Designing an antibody Fv against the Phobosvirus tail assembly protein

The target is the Phobosvirus tail assembly protein: MTDNLEGVKVTVSDARAAGFCAAGMVKYLKDRGLSYRTLRDEGFDAAHLASFGDANFDKAVEVAVARTTAAQGADQ

The starting heavy and light chains, each numbered sequentially: VH: EVQLVESGGNLVQPGGSLRLSCEVSGFPSIFYRDSWVRQAPGQGLEWLSIILVLDITNYAESVKDRFTISRPDSKNTLYLQMNSLRAEDTGTYFCARLPFGSPSRRAVWGQGTTVTVSS VL: DIQMTQSPSSLSASVGDRVTITCQASQDINNYLNWYQQKPGKAPKLLIYGASNLETGVSSKFSGSGSGTHFTLTISSLQPEDIATYYCQQASINPFSFGGGTKVEIK

This is the structural model for those sequences.
Amino acid sequence: MTDNLEGVKVTVSDARAAGFCAAGMVKYLKDRGLSYRTLRDEGFDAAHLASFGDANFDKAVEVAVARTTAAQGADQ
Amino acid sequence: EVQLVESGGNLVQPGGSLRLSCEVSGFPSIFYRDSWVRQAPGQGLEWLSIILVLDITNYAESVKDRFTISRPDSKNTLYLQMNSLRAEDTGTYFCARLPFGSPSRRAVWGQGTTVTVSS
Amino acid sequence: DIQMTQSPSSLSASVGDRVTITCQASQDINNYLNWYQQKPGKAPKLLIYGASNLETGVSSKFSGSGSGTHFTLTISSLQPEDIATYYCQQASINPFSFGGGTKVEIK
């Protein structure tokens, strides 16, 4: 099938599950040229976040990939 | 049981070029970051280059514009093209596969290949 | 780029001694720090990841602690097989830089 980052969106829920607190997320994203509003309303492409080489973004991507994989398995 | 094996290290004159290869056994994964790290004789580890998701690359300032990292066509091979080699590029070159960002993940290293830049 | 300052650069201790090596980051790296052991002529071997997590198959004589900018690696009882150079590496943001290394010897 496609690789496990293709079509995967990182949501605010994924970021919280990865250990981000709400207050910290706004500043952390802004400092890196990203918008909390975008995360809240749309989510970020997992591949885009992974391209930063940032360990905290990578944790959030990992959570989103695991969630997406589990949902696909449950479709059986 | 991922294993990395470097090759292509050789004796080369200053100003010369050399291409190192790193063969990865096991499954390719877009979750890994592949790097080149070198160690001059008697010196510490120096991170040189990384290729990230979406083939985003980064280089140490000391090798920027002379070295190129690549991982073409999802093959199990990582390359380092080294041009305009200098005596200070002498050392052992390792490839490493670093796990995707999580502190719960482990890195895998190759055994190293030796590059000597000398007249 | 994040600079990693490792100390001491070398140490000499007796068999059975407790050895502590420190590593300081130029900025907050949370717990995203790895410790490696490198014996002469060999590739680095991962000992500790995430500041304090022992890698599979690594002796529990090794332990890591710290977060933020200050980290330690402890060898609880130094033995001849622990003669090596030890490196920290930050894994927070690329480039994932190394400390200068600590050469451990037995006197």

All structures and binding outcomes here are predictions from a modeled interface, not measurements.

1. What do heavy I56→V and G101→L do to the starting design? The variant ranks higher and becomes the reference, the design to beat. In CDR-H3, glycine grazes target A55 and D58, whereas leucine reaches toward target E62 and V65, perhaps covering more of that helix. Heavy position 56 brushes target S51 either way.

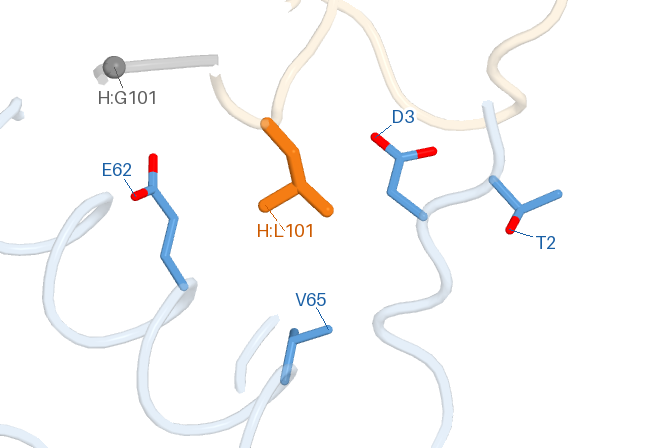
Heavy G101→L near target D3, E62 and V65, with the old binder laid onto the new pose (old side chain gray, new orange, target blue). Dashes in these pictures mark polar contacts in a single prediction; the description keeps to bonds found in a majority of the models.

2. How does heavy S104→E fare with light N94→H? The calculation strongly disfavors the pair. Light N94 hydrogen-bonds to the backbone of target F52 and G53, while heavy S104 has no stable contact. The variant cannot be placed reliably, so either swap could be responsible.

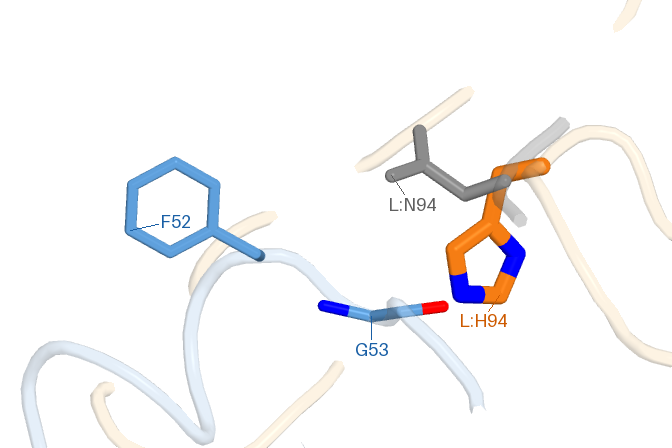
Light N94→H by target F52 and G53.

3. What follows from heavy I30→T and V53→P? They are expected to enhance affinity, and both enter the reference. Threonine hydrogen-bonds to the backbone of target D3, where isoleucine had no lasting contact, and heavy S29 now meets D3 too. Proline shifts the contact from target A47 and A50 to A50 and S51. Either change may help.

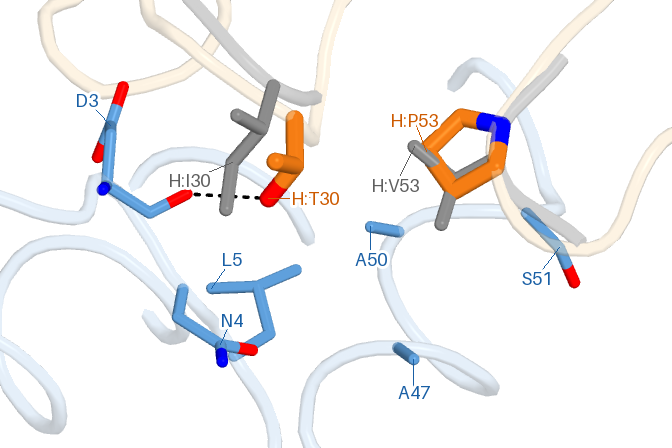
Heavy V53→P and I30→T with target D3, A47, A50 and S51.

4. What about heavy F31→I with light I93→R? The ranking holds level, so the reference stays. Phenylalanine covers target N4, L5 and A47, but isoleucine keeps only L5. Arginine gives up contact with target D54 and sits near the like charge of target R32. These contacts do not explain why nothing is lost overall.

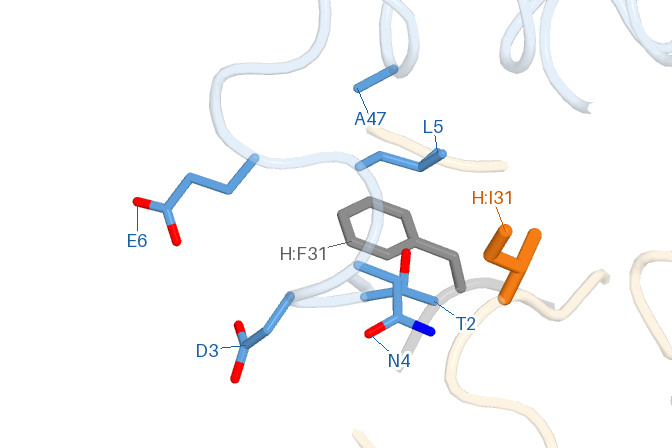
Heavy F31→I near target N4, L5 and A47.

5. Where do heavy L54→H and L101→Y lead? This variant is far inferior by the score and has no dependable pose. Heavy L54 lies against target A47, H48 and S51, and heavy L101 against target D3. Either site may struggle to hold a rigid, more polar ring.

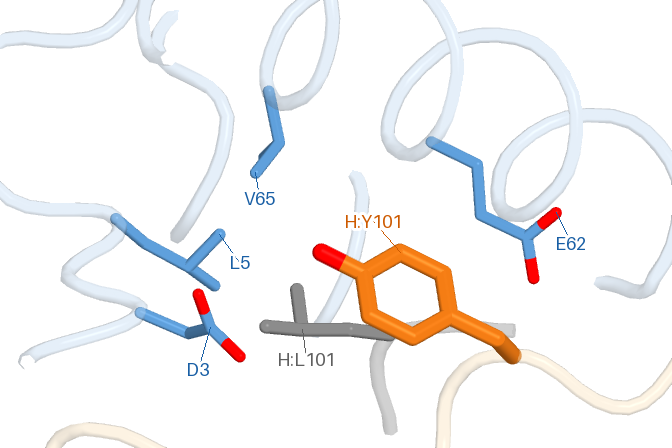
Heavy L101→Y near target D3, L5, E62 and V65.

6. How do heavy F31→W and P53→H compare? They tie with the reference and are set aside. Tryptophan keeps target N4 and L5 and trades A47 for D3, while histidine meets target A50 and S51 as proline does. Both sites seem to have room for larger rings without profiting from them.

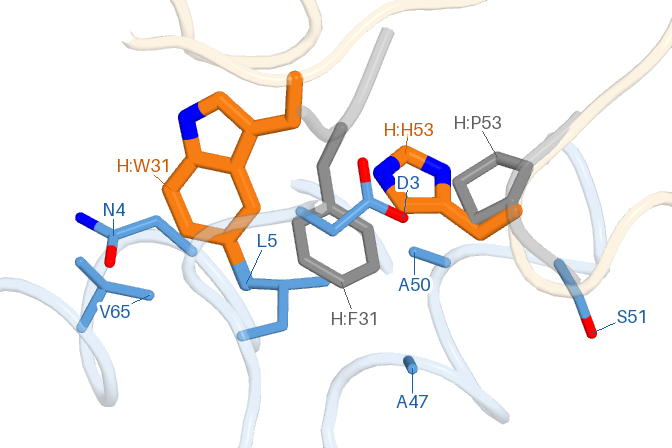
Heavy F31→W and P53→H with target D3, N4, L5, A50 and S51.

7. What happens with heavy F100→R and L101→R? Predicted affinity hardly moves, and neither is kept. Heavy R100 leaves phenylalanine's patch of target L5, A50, D58 and V61 to form salt bridges with target D3 and E62. Heavy R101 only skims E62. Charge pairing may just offset the lost nonpolar contact.

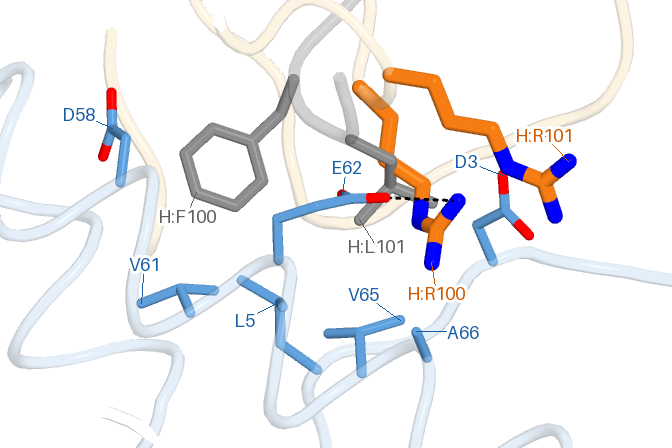
Heavy F100→R and L101→R near target D3, D58, V61 and E62.

8. What comes of heavy V56→G and light S92→G? The variant ranks far lower, with no trustworthy pose. Valine rests on target S51, and serine shares a backbone hydrogen bond with target A55. Glycine can make that bond too, so looser loops or the missing valine side chain are plausible causes.

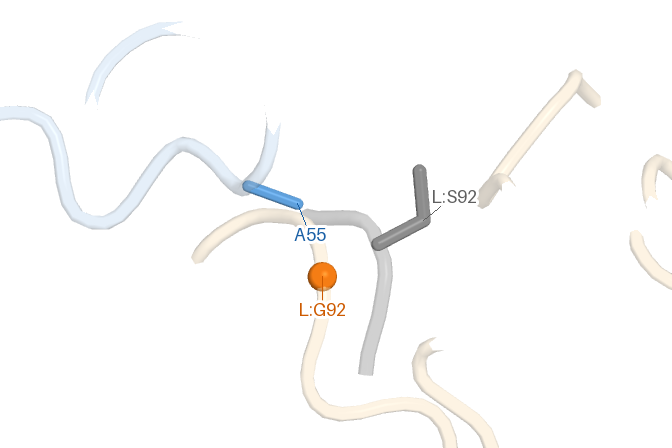
Light S92→G beside target A55.

9. How does the calculation treat heavy T30→V with light F96→R? It shows no preference, and the reference stands. Valine touches target D3 without threonine's hydrogen bond. Arginine, replacing a ring that grazes target G53, bonds to that residue's backbone and pairs with target D58. However, light N94 loses its bond to target F52, so gains and losses may cancel.

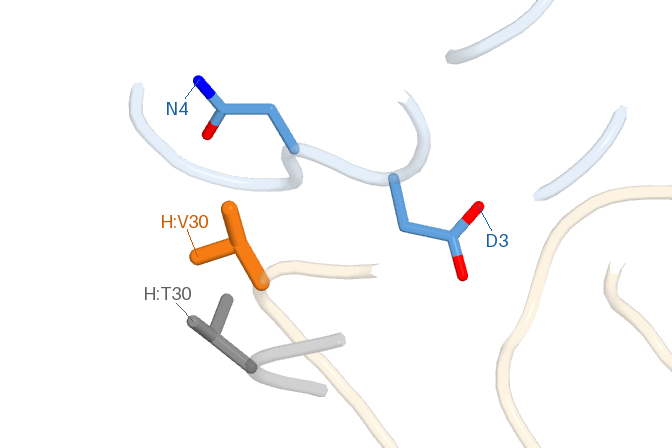
Heavy T30→V by target D3 and N4.

10. What if heavy L52→V accompanies L101→Y? The pair is expected to reduce affinity sharply, and no reliable pose emerges. Heavy L52 normally covers target S51 and G53, and heavy L101 meets target D3. Tyrosine at 101 has now appeared in both variants with a leucine pair replaced and the pose lost, which casts suspicion on it without isolating it.

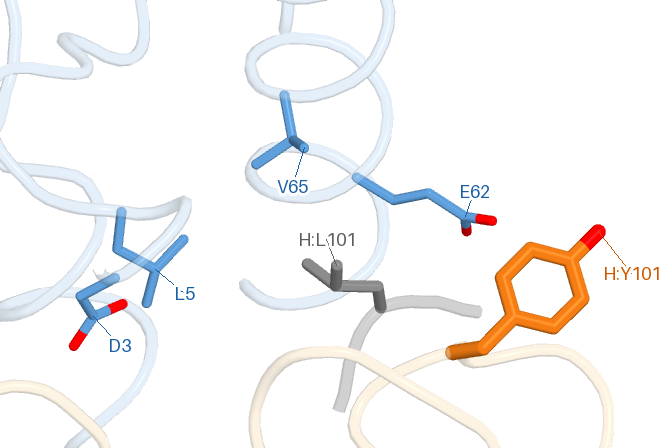
Heavy L101→Y with target D3, L5, E62 and V65.

11. Where does heavy S29→D land with light S92→A and I93→T? It ranks about even and is not adopted. Aspartate loses serine's hydrogen bond to target D3, as might be expected between two acids, and threonine only brushes target G53 and D54. Alanine preserves the backbone bond to target A55, suggesting that the hydroxyl of light S92 is dispensable.

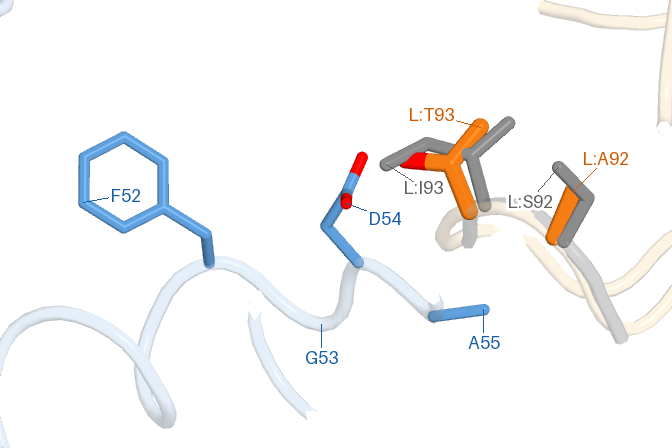
Light S92→A and I93→T along target F52, G53, D54 and A55.

12. What is the effect of heavy F100→L and S102→R? The score is much the same, leaving the reference in place. Of phenylalanine's partners, leucine retains only target D58. Arginine lies against target E62, which serine hardly reached, and adds a backbone hydrogen bond to it, possibly compensating.

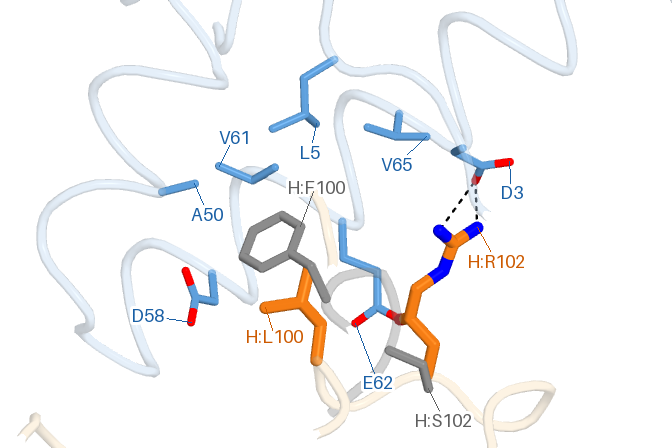
Heavy F100→L and S102→R near target L5, D58, V61 and E62.

13. How about heavy F31→V with light I93→S? The calculation favors this variant, making it the reference. Valine keeps target N4 and L5 but releases A47. Serine leaves target D54 and skims G53, against which light F96 now settles. Smaller side chains may let the loops seat better, though neither swap can be credited alone.

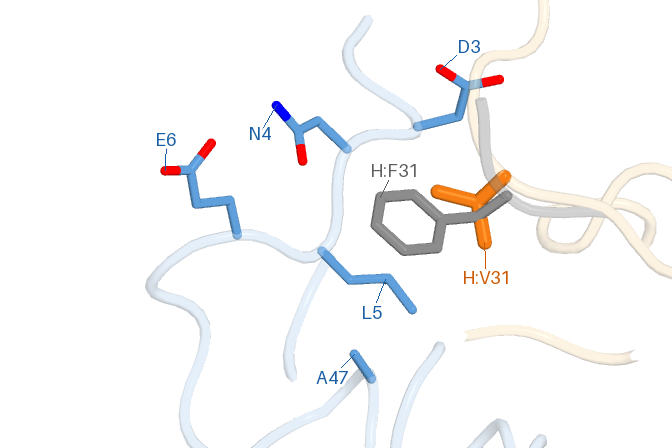
Heavy F31→V near target N4, L5 and A47.

14. What results from heavy L54→M with light Y32→F and S92→D? The variant ranks lower. Methionine keeps leucine's contacts with target A47, H48 and S51, and aspartate keeps the backbone bond to target A55. Phenylalanine touches target A55 and K59 but lacks the hydroxyl for tyrosine's bond to N56. That loss may matter, as may placing an acid on this acidic face.

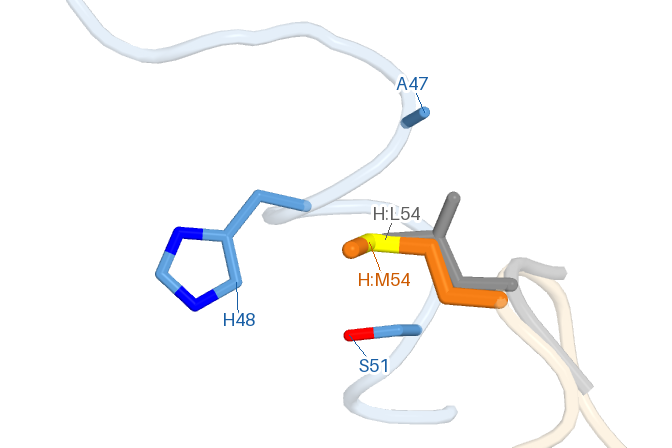
Heavy L54→M against target A47, H48 and S51.

15. How do heavy S29→Y and V56→Y fare with light S92→F? Together they are inferior by the score. Heavy Y29 trades a hydrogen bond to target D3 for packing, heavy Y56 still meets target S51, and light F92 retains the bond to target A55. Light Y32 again loses its bond to target N56, perhaps displaced by the new ring at light 92.

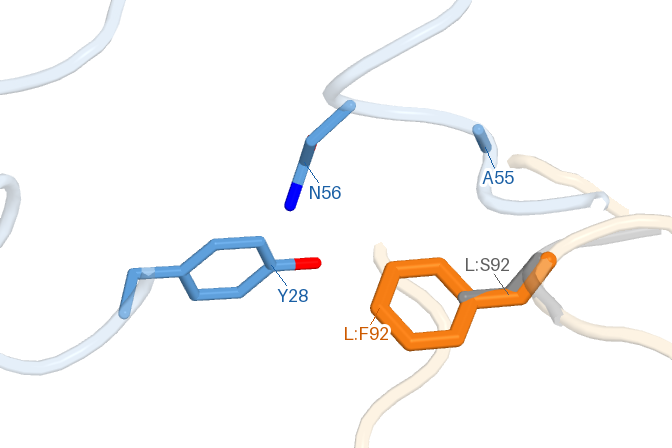
Light S92→F near target Y28, A55 and N56.

16. What do heavy L52→V and F100→M yield? A large drop in affinity is predicted. Valine keeps target S51 but no longer reaches G53, and methionine holds only target A50 of phenylalanine's patch. Since other replacements at heavy 100 are tolerated and both variants with V52 rank far lower, shortening heavy L52 is the likelier cause.

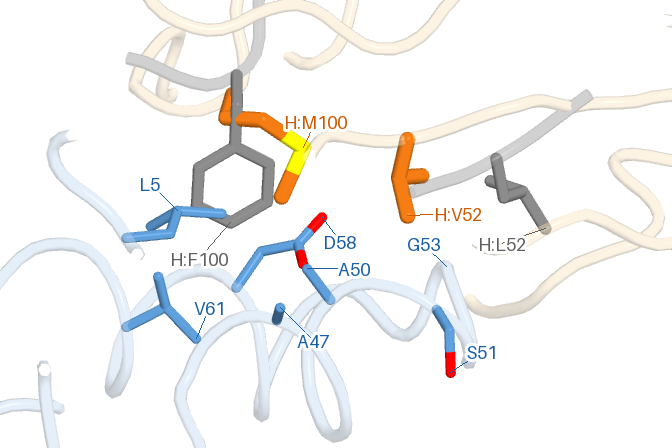
Heavy F100→M and L52→V with target A50, S51, G53, D58 and V61.

17. What happens when heavy S29→Y joins F100→I and P103→S? The variant is superior by the score and takes over as the reference. Tyrosine lies against target D3 in place of serine's hydrogen bond, and heavy 103 still grazes target E62. Isoleucine keeps only target D58, but heavy L101 gains target V61 and light Y32 gains K59. A reseated CDR-H3 could explain the improvement.

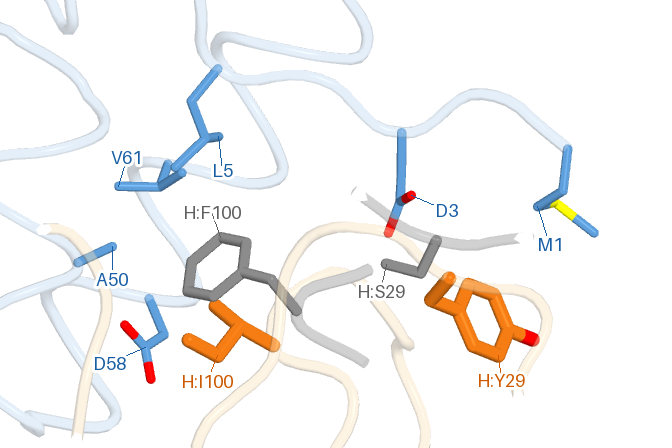
Heavy F100→I and S29→Y near target D3, L5, D58 and V61.

18. What do heavy A107→E and light N94→V change? The ranking is essentially unchanged, and neither is retained. Heavy 107 has no stable target contact either way. Valine loses the bond to target F52 but keeps the backbone bond to G53, so asparagine's side chain appears nonessential.

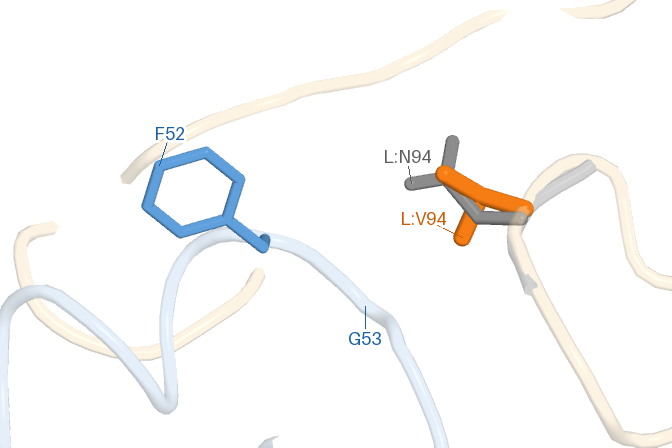
Light N94→V by target F52 and G53.

The best design is variant 17, which ranks far above the start and has a confidently predicted interface. It carries heavy S29→Y, I30→T, F31→V, V53→P, I56→V, F100→I, G101→L and P103→S, plus light I93→S.

Its sequences are: VH: EVQLVESGGNLVQPGGSLRLSCEVSGFPYTVYRDSWVRQAPGQGLEWLSIILPLDVTNYAESVKDRFTISRPDSKNTLYLQMNSLRAEDTGTYFCARLPILSSSRRAVWGQGTTVTVSS VL: DIQMTQSPSSLSASVGDRVTITCQASQDINNYLNWYQQKPGKAPKLLIYGASNLETGVSSKFSGSGSGTHFTLTISSLQPEDIATYYCQQASSNPFSFGGGTKVEIK

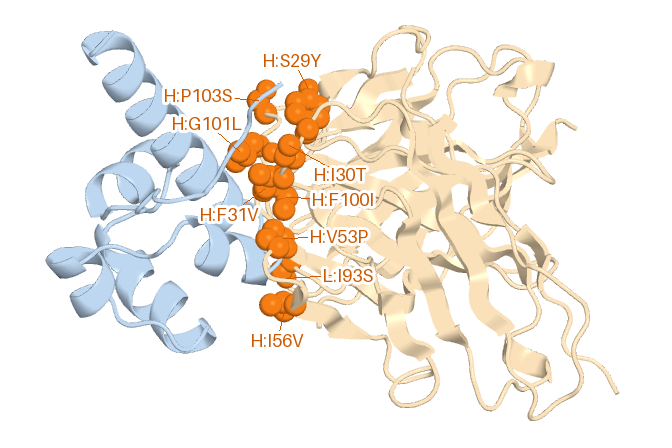
The final complex, with the target pale blue, the binder pale orange and side chains that differ from the start as orange spheres.

What does this target want? At its N-terminal D3 and L5, the predictions favor a hydrogen-bonding threonine at heavy 30, flanked by tyrosine at 29 and a compact valine at 31. Target A47 through G53 suits nonpolar side chains at heavy 52, 53, 54 and 56, especially the reach of L52. On the helix from target D58 to V65, the favored combination is aliphatic heavy I100 and L101, with heavy R105 pairing with target E62. The light chain supplies backbone bonds from positions 92 and 94 to target A55 and G53, and a bond from Y32 to target N56. Small side chains suit light 92 and 93.

The predictions argue against tyrosine at heavy 101, valine at heavy 52, glycines at heavy 56 and light 92 together, and changes that cost light Y32 its bond to target N56. Added arginines bring no net gain despite the target's acidic residues. Because every swap is tested alongside others, these preferences remain inferences.